Client: An arginine stands out at this site on the DUF2017 domain-containing protein from Agrococcus: it is charged, yet a binder leucine rests against it.

The target sequence is: MKAWRRDGDGAACAMLPEEADMLANLGRQVLGLHRAVIDHRAAADDPVMGRLYPSAYAADEDAAEFRRLASSDIAADRIRTMARMVADLESALPAEGDEADDAELLIAVDAEGADAWLRSLGEVRLVLHVRTGQDRAELTPGVTDEDIAQLRDVVDWLGFAQGTLLEALE

The starting minibinder is: MSSSFESKQSRKNKRRKKFLKKNMAIQKLFGSVDEEELDEDFSRMFKYAVDDEDKKEIKELKKRLKALQ

In silico complex, binder last:
Amino acid sequence: MKAWRRDGDGAACAMLPEEADMLANLGRQVLGLHRAVIDHRAAADDPVMGRLYPSAYAADEDAAEFRRLASSDIAADRIRTMARMVADLESALPAEGDEADDAELLIAVDAEGADAWLRSLGEVRLVLHVRTGQDRAELTPGVTDEDIAQLRDVVDWLGFAQGTLLEALE
Amino acid sequence: MSSSFESKQSRKNKRRKKFLKKNMAIQKLFGSVDEEELDEDFSRMFKYAVDDEDKKEIKELKKRLKALQ
Repeated sequence: MKAWRRDGDGAACAMLPEEADMLANLGRQVLGLHRAVIDHRAAADDPVMGRLYPSAYAADEDAAEFRRLASSDIAADRIRTMARMVADLESALPAEGDEADDAELLIAVDAEGADAWLRSLGEVRLVLHVRTGQDRAELTPGVTDEDIAQLRDVVDWLGFAQGTLLEALE
Repeated sequence: MSSSFESKQSRKNKRRKKFLKKNMAIQKLFGSVDEEELDEDFSRMFKYAVDDEDKKEIKELKKRLKALQ
């Protein structure tokens, strides 16, 4: 992708269709994690839940269970925030069946959208950072060292996206 | 069809393969796989493979994905 630049009160960037699709895929995966919280299906011992919902998924299980029931408003807000980024990406992507050119997609966001993107990029980075730091026994079966190397490259790319967006808004 | 068009398609196929590896790693990490989208991607990559080594790599990626089920 090319770095974000200021565009009025918001920002604009250019990225490859494959980059936009990858980020949209990541956004949908994180939406699933927040949805599991709302649906009371989140595993209490999942390390990523302790980072996303520190007060709801603390080691004290009695107090943590009560706080999980109260986390629905936080999860709903995080779903709306991430859904904004996913929608922006999906709107920029070519329709299914269309052949994408080599051309980069232009993505432009207003101030509210830029804030949603900053928060969403930070959440995706956090989830990937936690997941790639887990022991092999705790990871989803079939994740290899090559997969972890690929995901760490993605974390670096997210850092570039978040960092250049923050700079463009300052 | 010119060599410029074939070179453009080869660059697109290399890019698609690069991002397929990243998307497979993402789907494995979260325990989700979209088989229809992946089958379309494999078909496209195989059609535009540049040599036998590229075809072998594409087959190996597909074999790894099937092993996740």

Consultant: All structures and binding effects here are computed, and confirming them would take experiments. The binder's first helix runs from an acidic patch around target Asp102 to that arginine, Arg131.

Client: What happens with Lys12Arg and Ile26Val? Binder Lys12 hydrogen-bonds to the backbone of target Ala100 and touches Asp101 and Asp102, while Ile26 rests on target Leu26.

Consultant: Predicted affinity is about the same, so the parent sequence, our running best, stays. Arg12 forms a salt bridge with target Glu18, and Val26 touches target Leu26 and Leu151. The binder shifts and loses its Asn23 hydrogen bond, so gains and losses may cancel.

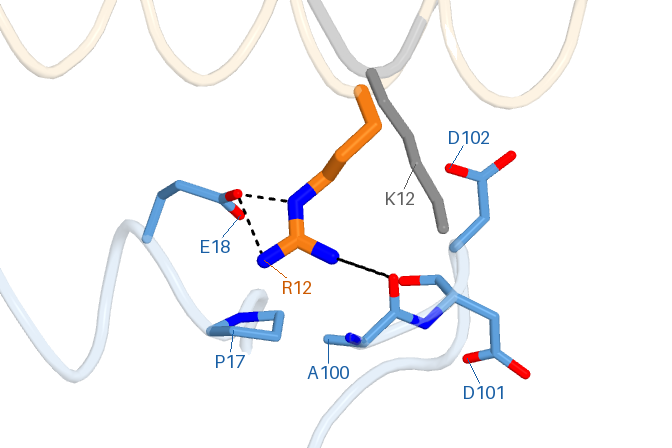
Lys12Arg near target Glu18, Ala100 and Asp101, with the old side chain gray, the new one orange and target residues blue. The close-ups each come from a single predicted structure, whose polar contacts are dashed; the text follows the consensus of the predictions, so the two can differ.

Client: And Leu29Phe? This is the leucine against target Arg131 and Leu151, with a backbone hydrogen bond to Thr140.

Consultant: Computed binding goes down, and the change is dropped. The ring additionally reaches target Leu139, Val143, Asp147 and Ile148, but this residue's bond to Thr140 disappears. The pocket probably accommodates such bulk poorly.

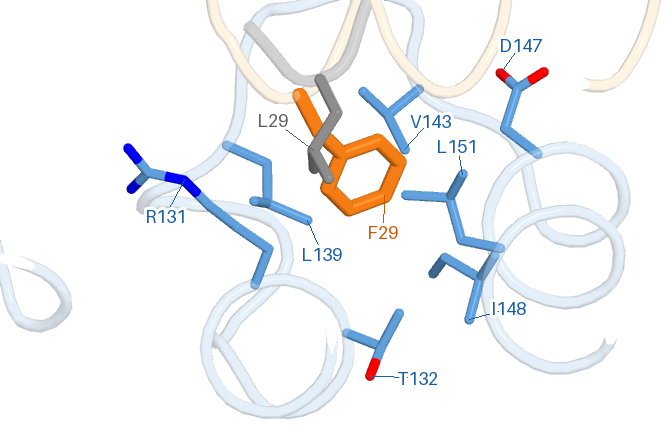
Leu29Phe among target Arg131, Leu139, Val143 and Leu151.

Client: What about Glu37Ile, in the second helix? The glutamate lies close to target Asp21, another negative charge.

Consultant: Predicted affinity rises sharply, and this becomes the parent sequence. Ile37 has no steady target contact, but the binder repositions and its Asp41 gains a salt bridge with target Arg28. Relief of charge repulsion is the likely benefit.

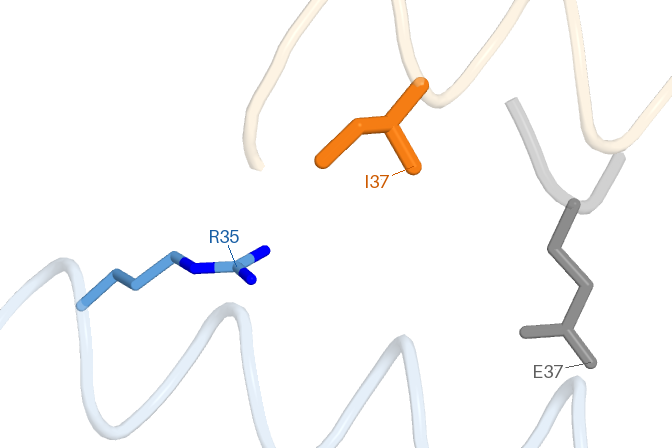
Glu37Ile near target Arg35, with the old binder overlaid on the new pose.

Client: How do Arg44Tyr and Leu68Phe fare? Binder Arg44 lies against target Arg28 despite their like charges, and Leu68, in the third helix, grazes target Thr140 and Pro141.

Consultant: The pair is expected to reduce affinity, so neither is kept. Tyr44 still touches target Arg28, while Phe68 has no lasting partner. Removing a repulsion isn't enough here, and the contacts don't clearly explain the decline.

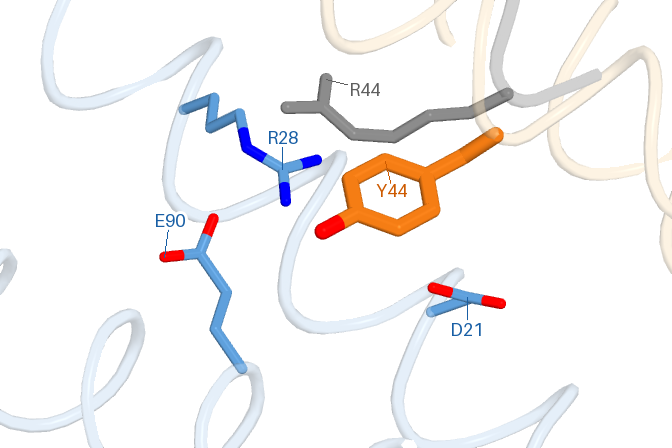
Arg44Tyr beside target Asp21, Arg28 and Glu90.

Client: What does Leu29Ile do? The leucine now sits against target Arg131, Leu139 and Leu151.

Consultant: Computed binding holds about level, and the parent sequence stays. Isoleucine keeps those neighbors and adds target Val143, suggesting that the pocket accepts a differently branched side chain of the same size.

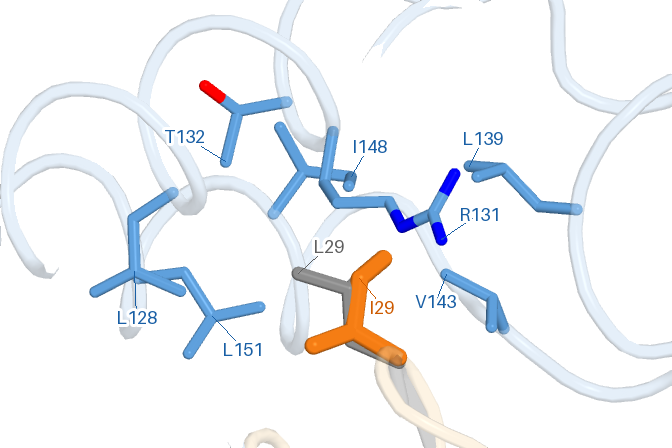
Leu29Ile among target Arg131, Leu139, Val143 and Leu151.

Client: Suppose Leu29Phe comes with Tyr48Asp. Leu29 has those same partners, and Tyr48, in the second helix, lies on target Glu18 and Asp21.

Consultant: Predicted affinity falls steeply, and the variant is discarded. Phe29 again spreads across the pocket, while Asp48 loses touch with the target. Replacing an aromatic surface with a negative charge near acidic residues plausibly adds to the cost of the bulky Phe29.

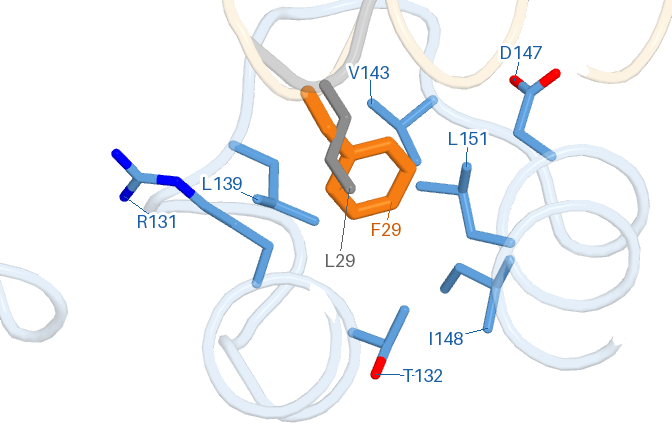
Leu29Phe with target Arg131, Thr132, Asp147 and Ile148.

Client: And Leu29Val, at that same spot against target Arg131, Leu139 and Leu151?

Consultant: Expected affinity is essentially unchanged, so leucine stays. Val29 gives up target Leu139 but keeps the others and makes a backbone hydrogen bond with Arg131. A smaller aliphatic side chain seems sufficient.

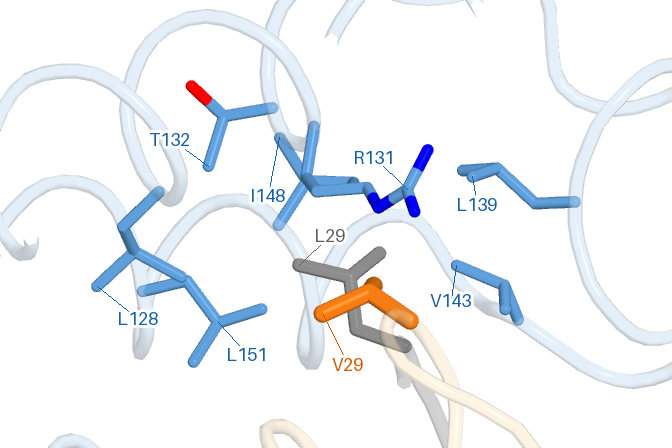
Leu29Val near target Arg131, Leu139 and Leu151.

Client: What about Lys22Ile with Leu29Ile? Lys22, in the first helix, touches target Met22, Gln150 and Val154 and hydrogen-bonds to Gln150. Leu29 occupies its usual pocket.

Consultant: This variant is expected to enhance affinity, and both changes carry forward. Ile22 rests on target Met22, Ile29 adds target Thr132, and binder Asp34 pairs with target Arg35. Since Leu29Ile alone is neutral, Lys22Ile probably matters, by itself or in combination. A nonpolar side chain should suit the neighboring methionine.

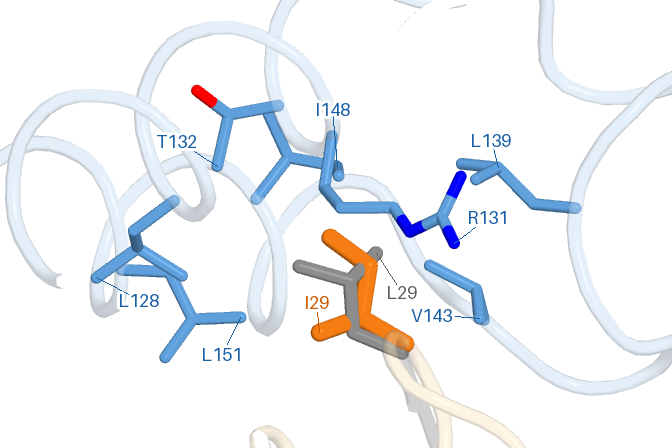
Leu29Ile beside target Arg131, Thr132, Leu139 and Leu151.

Client: How about Ile26Thr and Arg44Met? Ile26 contacts target Asn25 and Leu26, and Arg44 now forms a salt bridge with target Glu90, near Arg28.

Consultant: Computed binding goes down a long way, so both are rejected. Thr26 retains only target Leu26, Met44 finds no stable partner, and the binder shifts. Lost nonpolar surface and the lost salt bridge could each contribute.

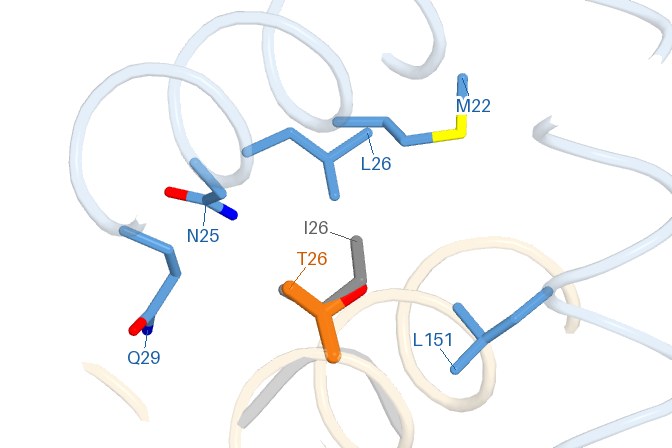
Ile26Thr near target Met22, Asn25 and Leu26.

Client: What follows from Phe19His and Ile26Tyr? Phe19, in the first helix, covers target Glu18, Glu19 and Met22, and Ile26 meets target Asn25 and Leu26.

Consultant: Predicted affinity falls markedly, leaving the parent sequence in place. His19 hydrogen-bonds to target Asp21 and the Glu18 backbone, and Tyr26 to target Asn25. Those bonds may not repay the cost of taking polar groups out of water, though the two changes can't be judged separately.

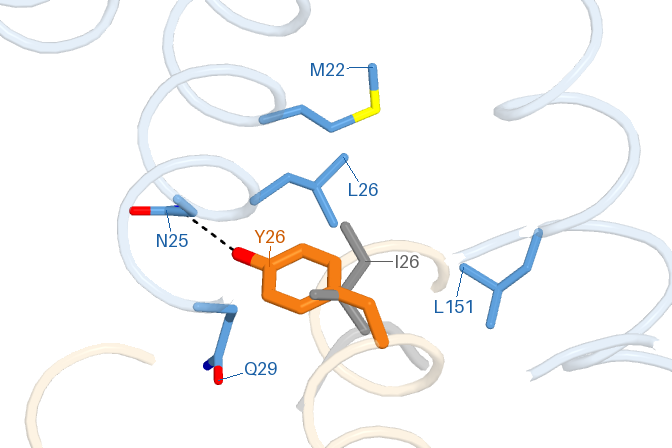
Ile26Tyr beside target Asn25, Leu26 and Gln29.

Client: And Asn23Ala? That first-helix asparagine hydrogen-bonds to target Asn25.

Consultant: Computed binding hardly moves, and Asn23 stays. Alanine only brushes target Asn25, so the hydrogen bond appears dispensable, perhaps because water can replace it.

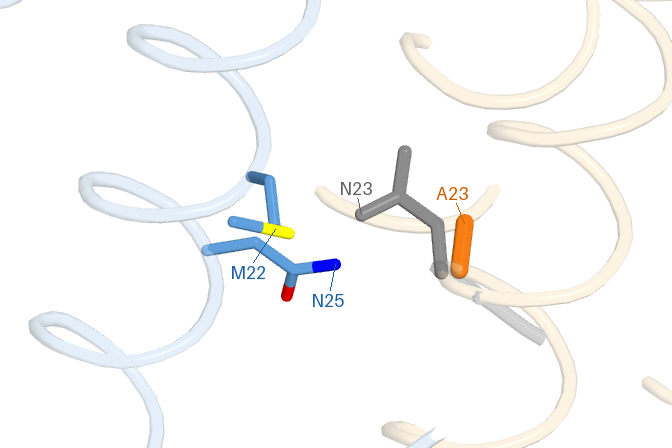
Ile-free view aside, Asn23Ala is shown near target Met22 and Asn25.

Client: What about Ile29Val with Glu40Lys? Ile29 touches target Arg131, Thr132, Leu139 and Leu151. Glu40, in the second helix, sits near the like-charged target Glu90.

Consultant: Predicted affinity rises, and both enter the parent sequence. Val29 makes a backbone hydrogen bond with target Arg131 and touches Val143 and Leu151. Lys40 forms a salt bridge with target Glu90, although it also lies against the positive Arg28. Turning repulsion into attraction is a plausible reason, but no variant isolates it.

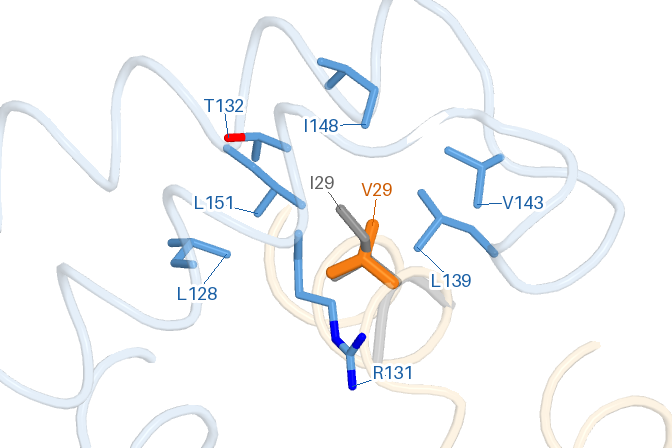
Ile29Val among target Arg131, Val143 and Leu151.

Client: What do Lys12Arg and Arg15Lys do? Lys12 bonds to the backbone of target Ala100. Arg15, a helical turn along, touches target Leu16 and forms salt bridges with Glu18 and Asp102.

Consultant: Expected affinity stays about even, so neither is adopted. Arg12 pairs with target Asp101, while Lys15 pairs with target Asp102 and still touches Glu18. This acidic patch seems to accept either positive side chain.

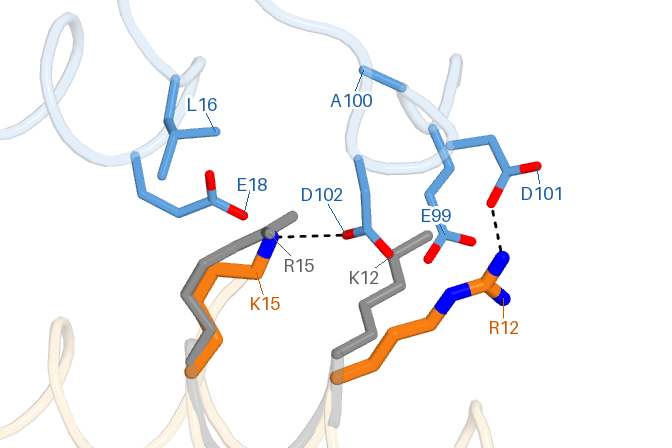
Arg15Lys and Lys12Arg near target Glu18, Asp101 and Asp102.

Client: And Lys28Tyr with Asp34Ser? Lys28, in the first helix, has a salt bridge with target Asp147, touches Val143 and makes a backbone bond with Thr140. Asp34, in a binder loop, pairs with target Arg35.

Consultant: Together they are expected to reduce affinity greatly, and they are set aside. Tyr28 keeps target Thr140 and Val143, but Ser34 has no steady contact. Both salt bridges vanish, along with binder Gln27's hydrogen bonds, which probably accounts for the decline.

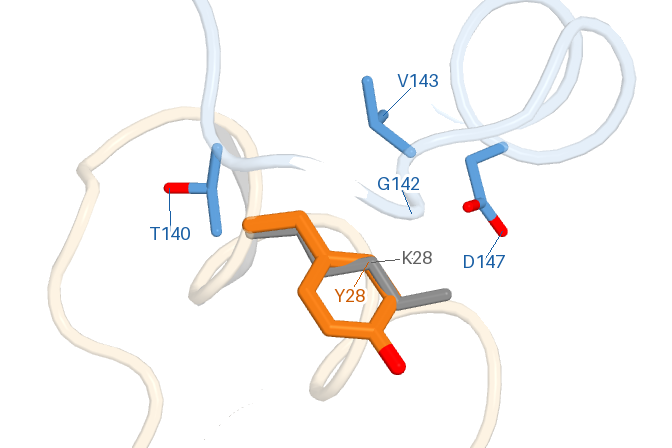
Lys28Tyr beside target Thr140, Val143 and Asp147.

Client: How do Arg44Asn and Lys47Met fare? In the second helix, Arg44 currently pairs with target Asp21, still near Arg28, and Lys47 leans on target Glu96.

Consultant: Computed binding goes down sharply, so the parent sequence stands. Neither replacement holds a contact with the target. Removing positive charge near those acidic residues is a likely cause, with each change's share unknown.

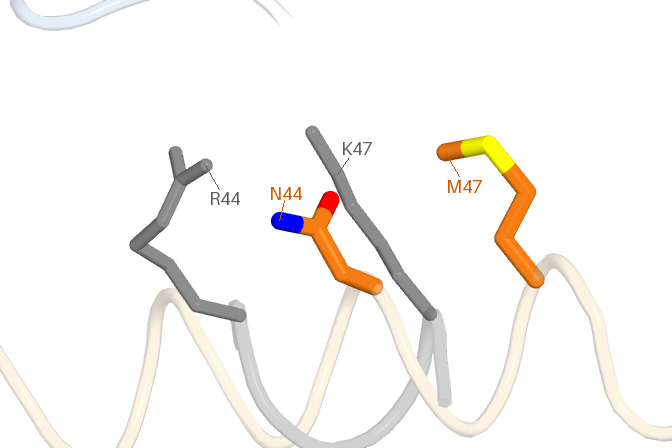
Arg44Asn and Lys47Met, with the old binder overlaid on the new pose and no target residue near enough to draw.

Client: What about Lys12Arg and Lys47Arg? The lysines meet the backbone of target Ala100 and target Glu96, respectively.

Consultant: Predicted affinity is much the same, and both lysines stay. Arg12 forms a salt bridge with target Asp102, and Arg47 bonds to the backbone of target Pro94 and Asp98. Keeping the charge may matter more than the exact partner.

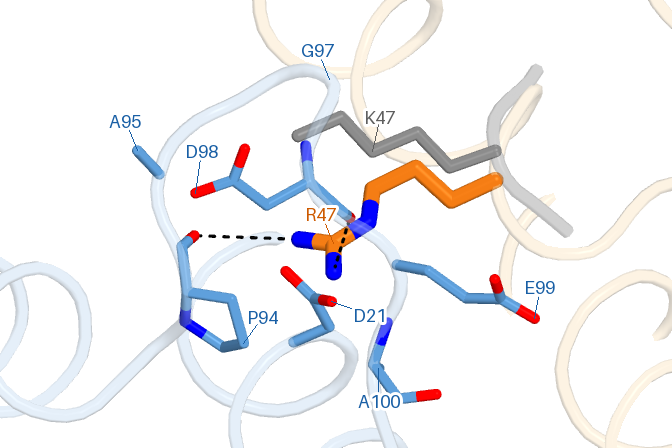
Lys47Arg near target Pro94 and Asp98.

Client: Which design is best overall?

Consultant: The one carrying Lys22Ile, Leu29Val, Glu37Ile and Glu40Lys. Its computed binding is far better than the starting design's, and its interface is predicted with confidence.

Its sequence is: MSSSFESKQSRKNKRRKKFLKINMAIQKVFGSVDEEILDKDFSRMFKYAVDDEDKKEIKELKKRLKALQ

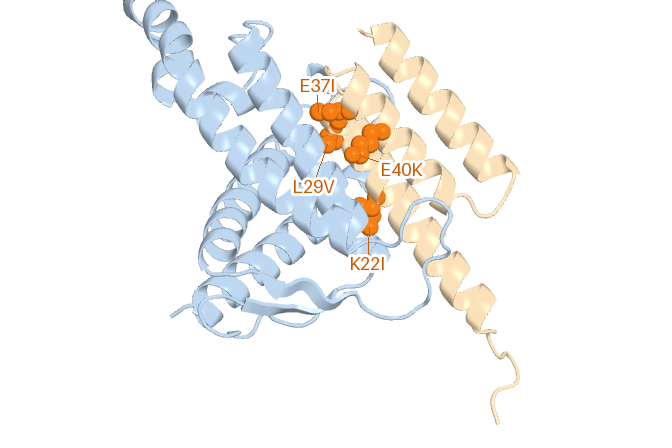
The final complex, with the target pale blue, the binder pale orange and side chains that differ from the start as orange spheres.

Client: So what does this target want from a binder?

Consultant: The predictions favor a nonpolar face on the first helix: Phe19 and Ile22 on target Met22, Ile26 and Phe30 on target Leu26, and valine, isoleucine or leucine at position 29 beside target Arg131.

Around that face they favor complementary charges. Positive side chains at binder positions 12 and 15 suit the acidic patch, and those at 28, 40, 44 and 47 meet target Asp147, Glu90, Asp21 and Glu96, respectively. Binder Asp34 and Asp41 pair with target Arg35 and Arg28.

They disfavor glutamate at binder position 37 and phenylalanine at 29. Paired changes also argue, less decisively, against polar replacements at 19 and 26, aspartate at 48, and stripping away the surrounding salt bridges.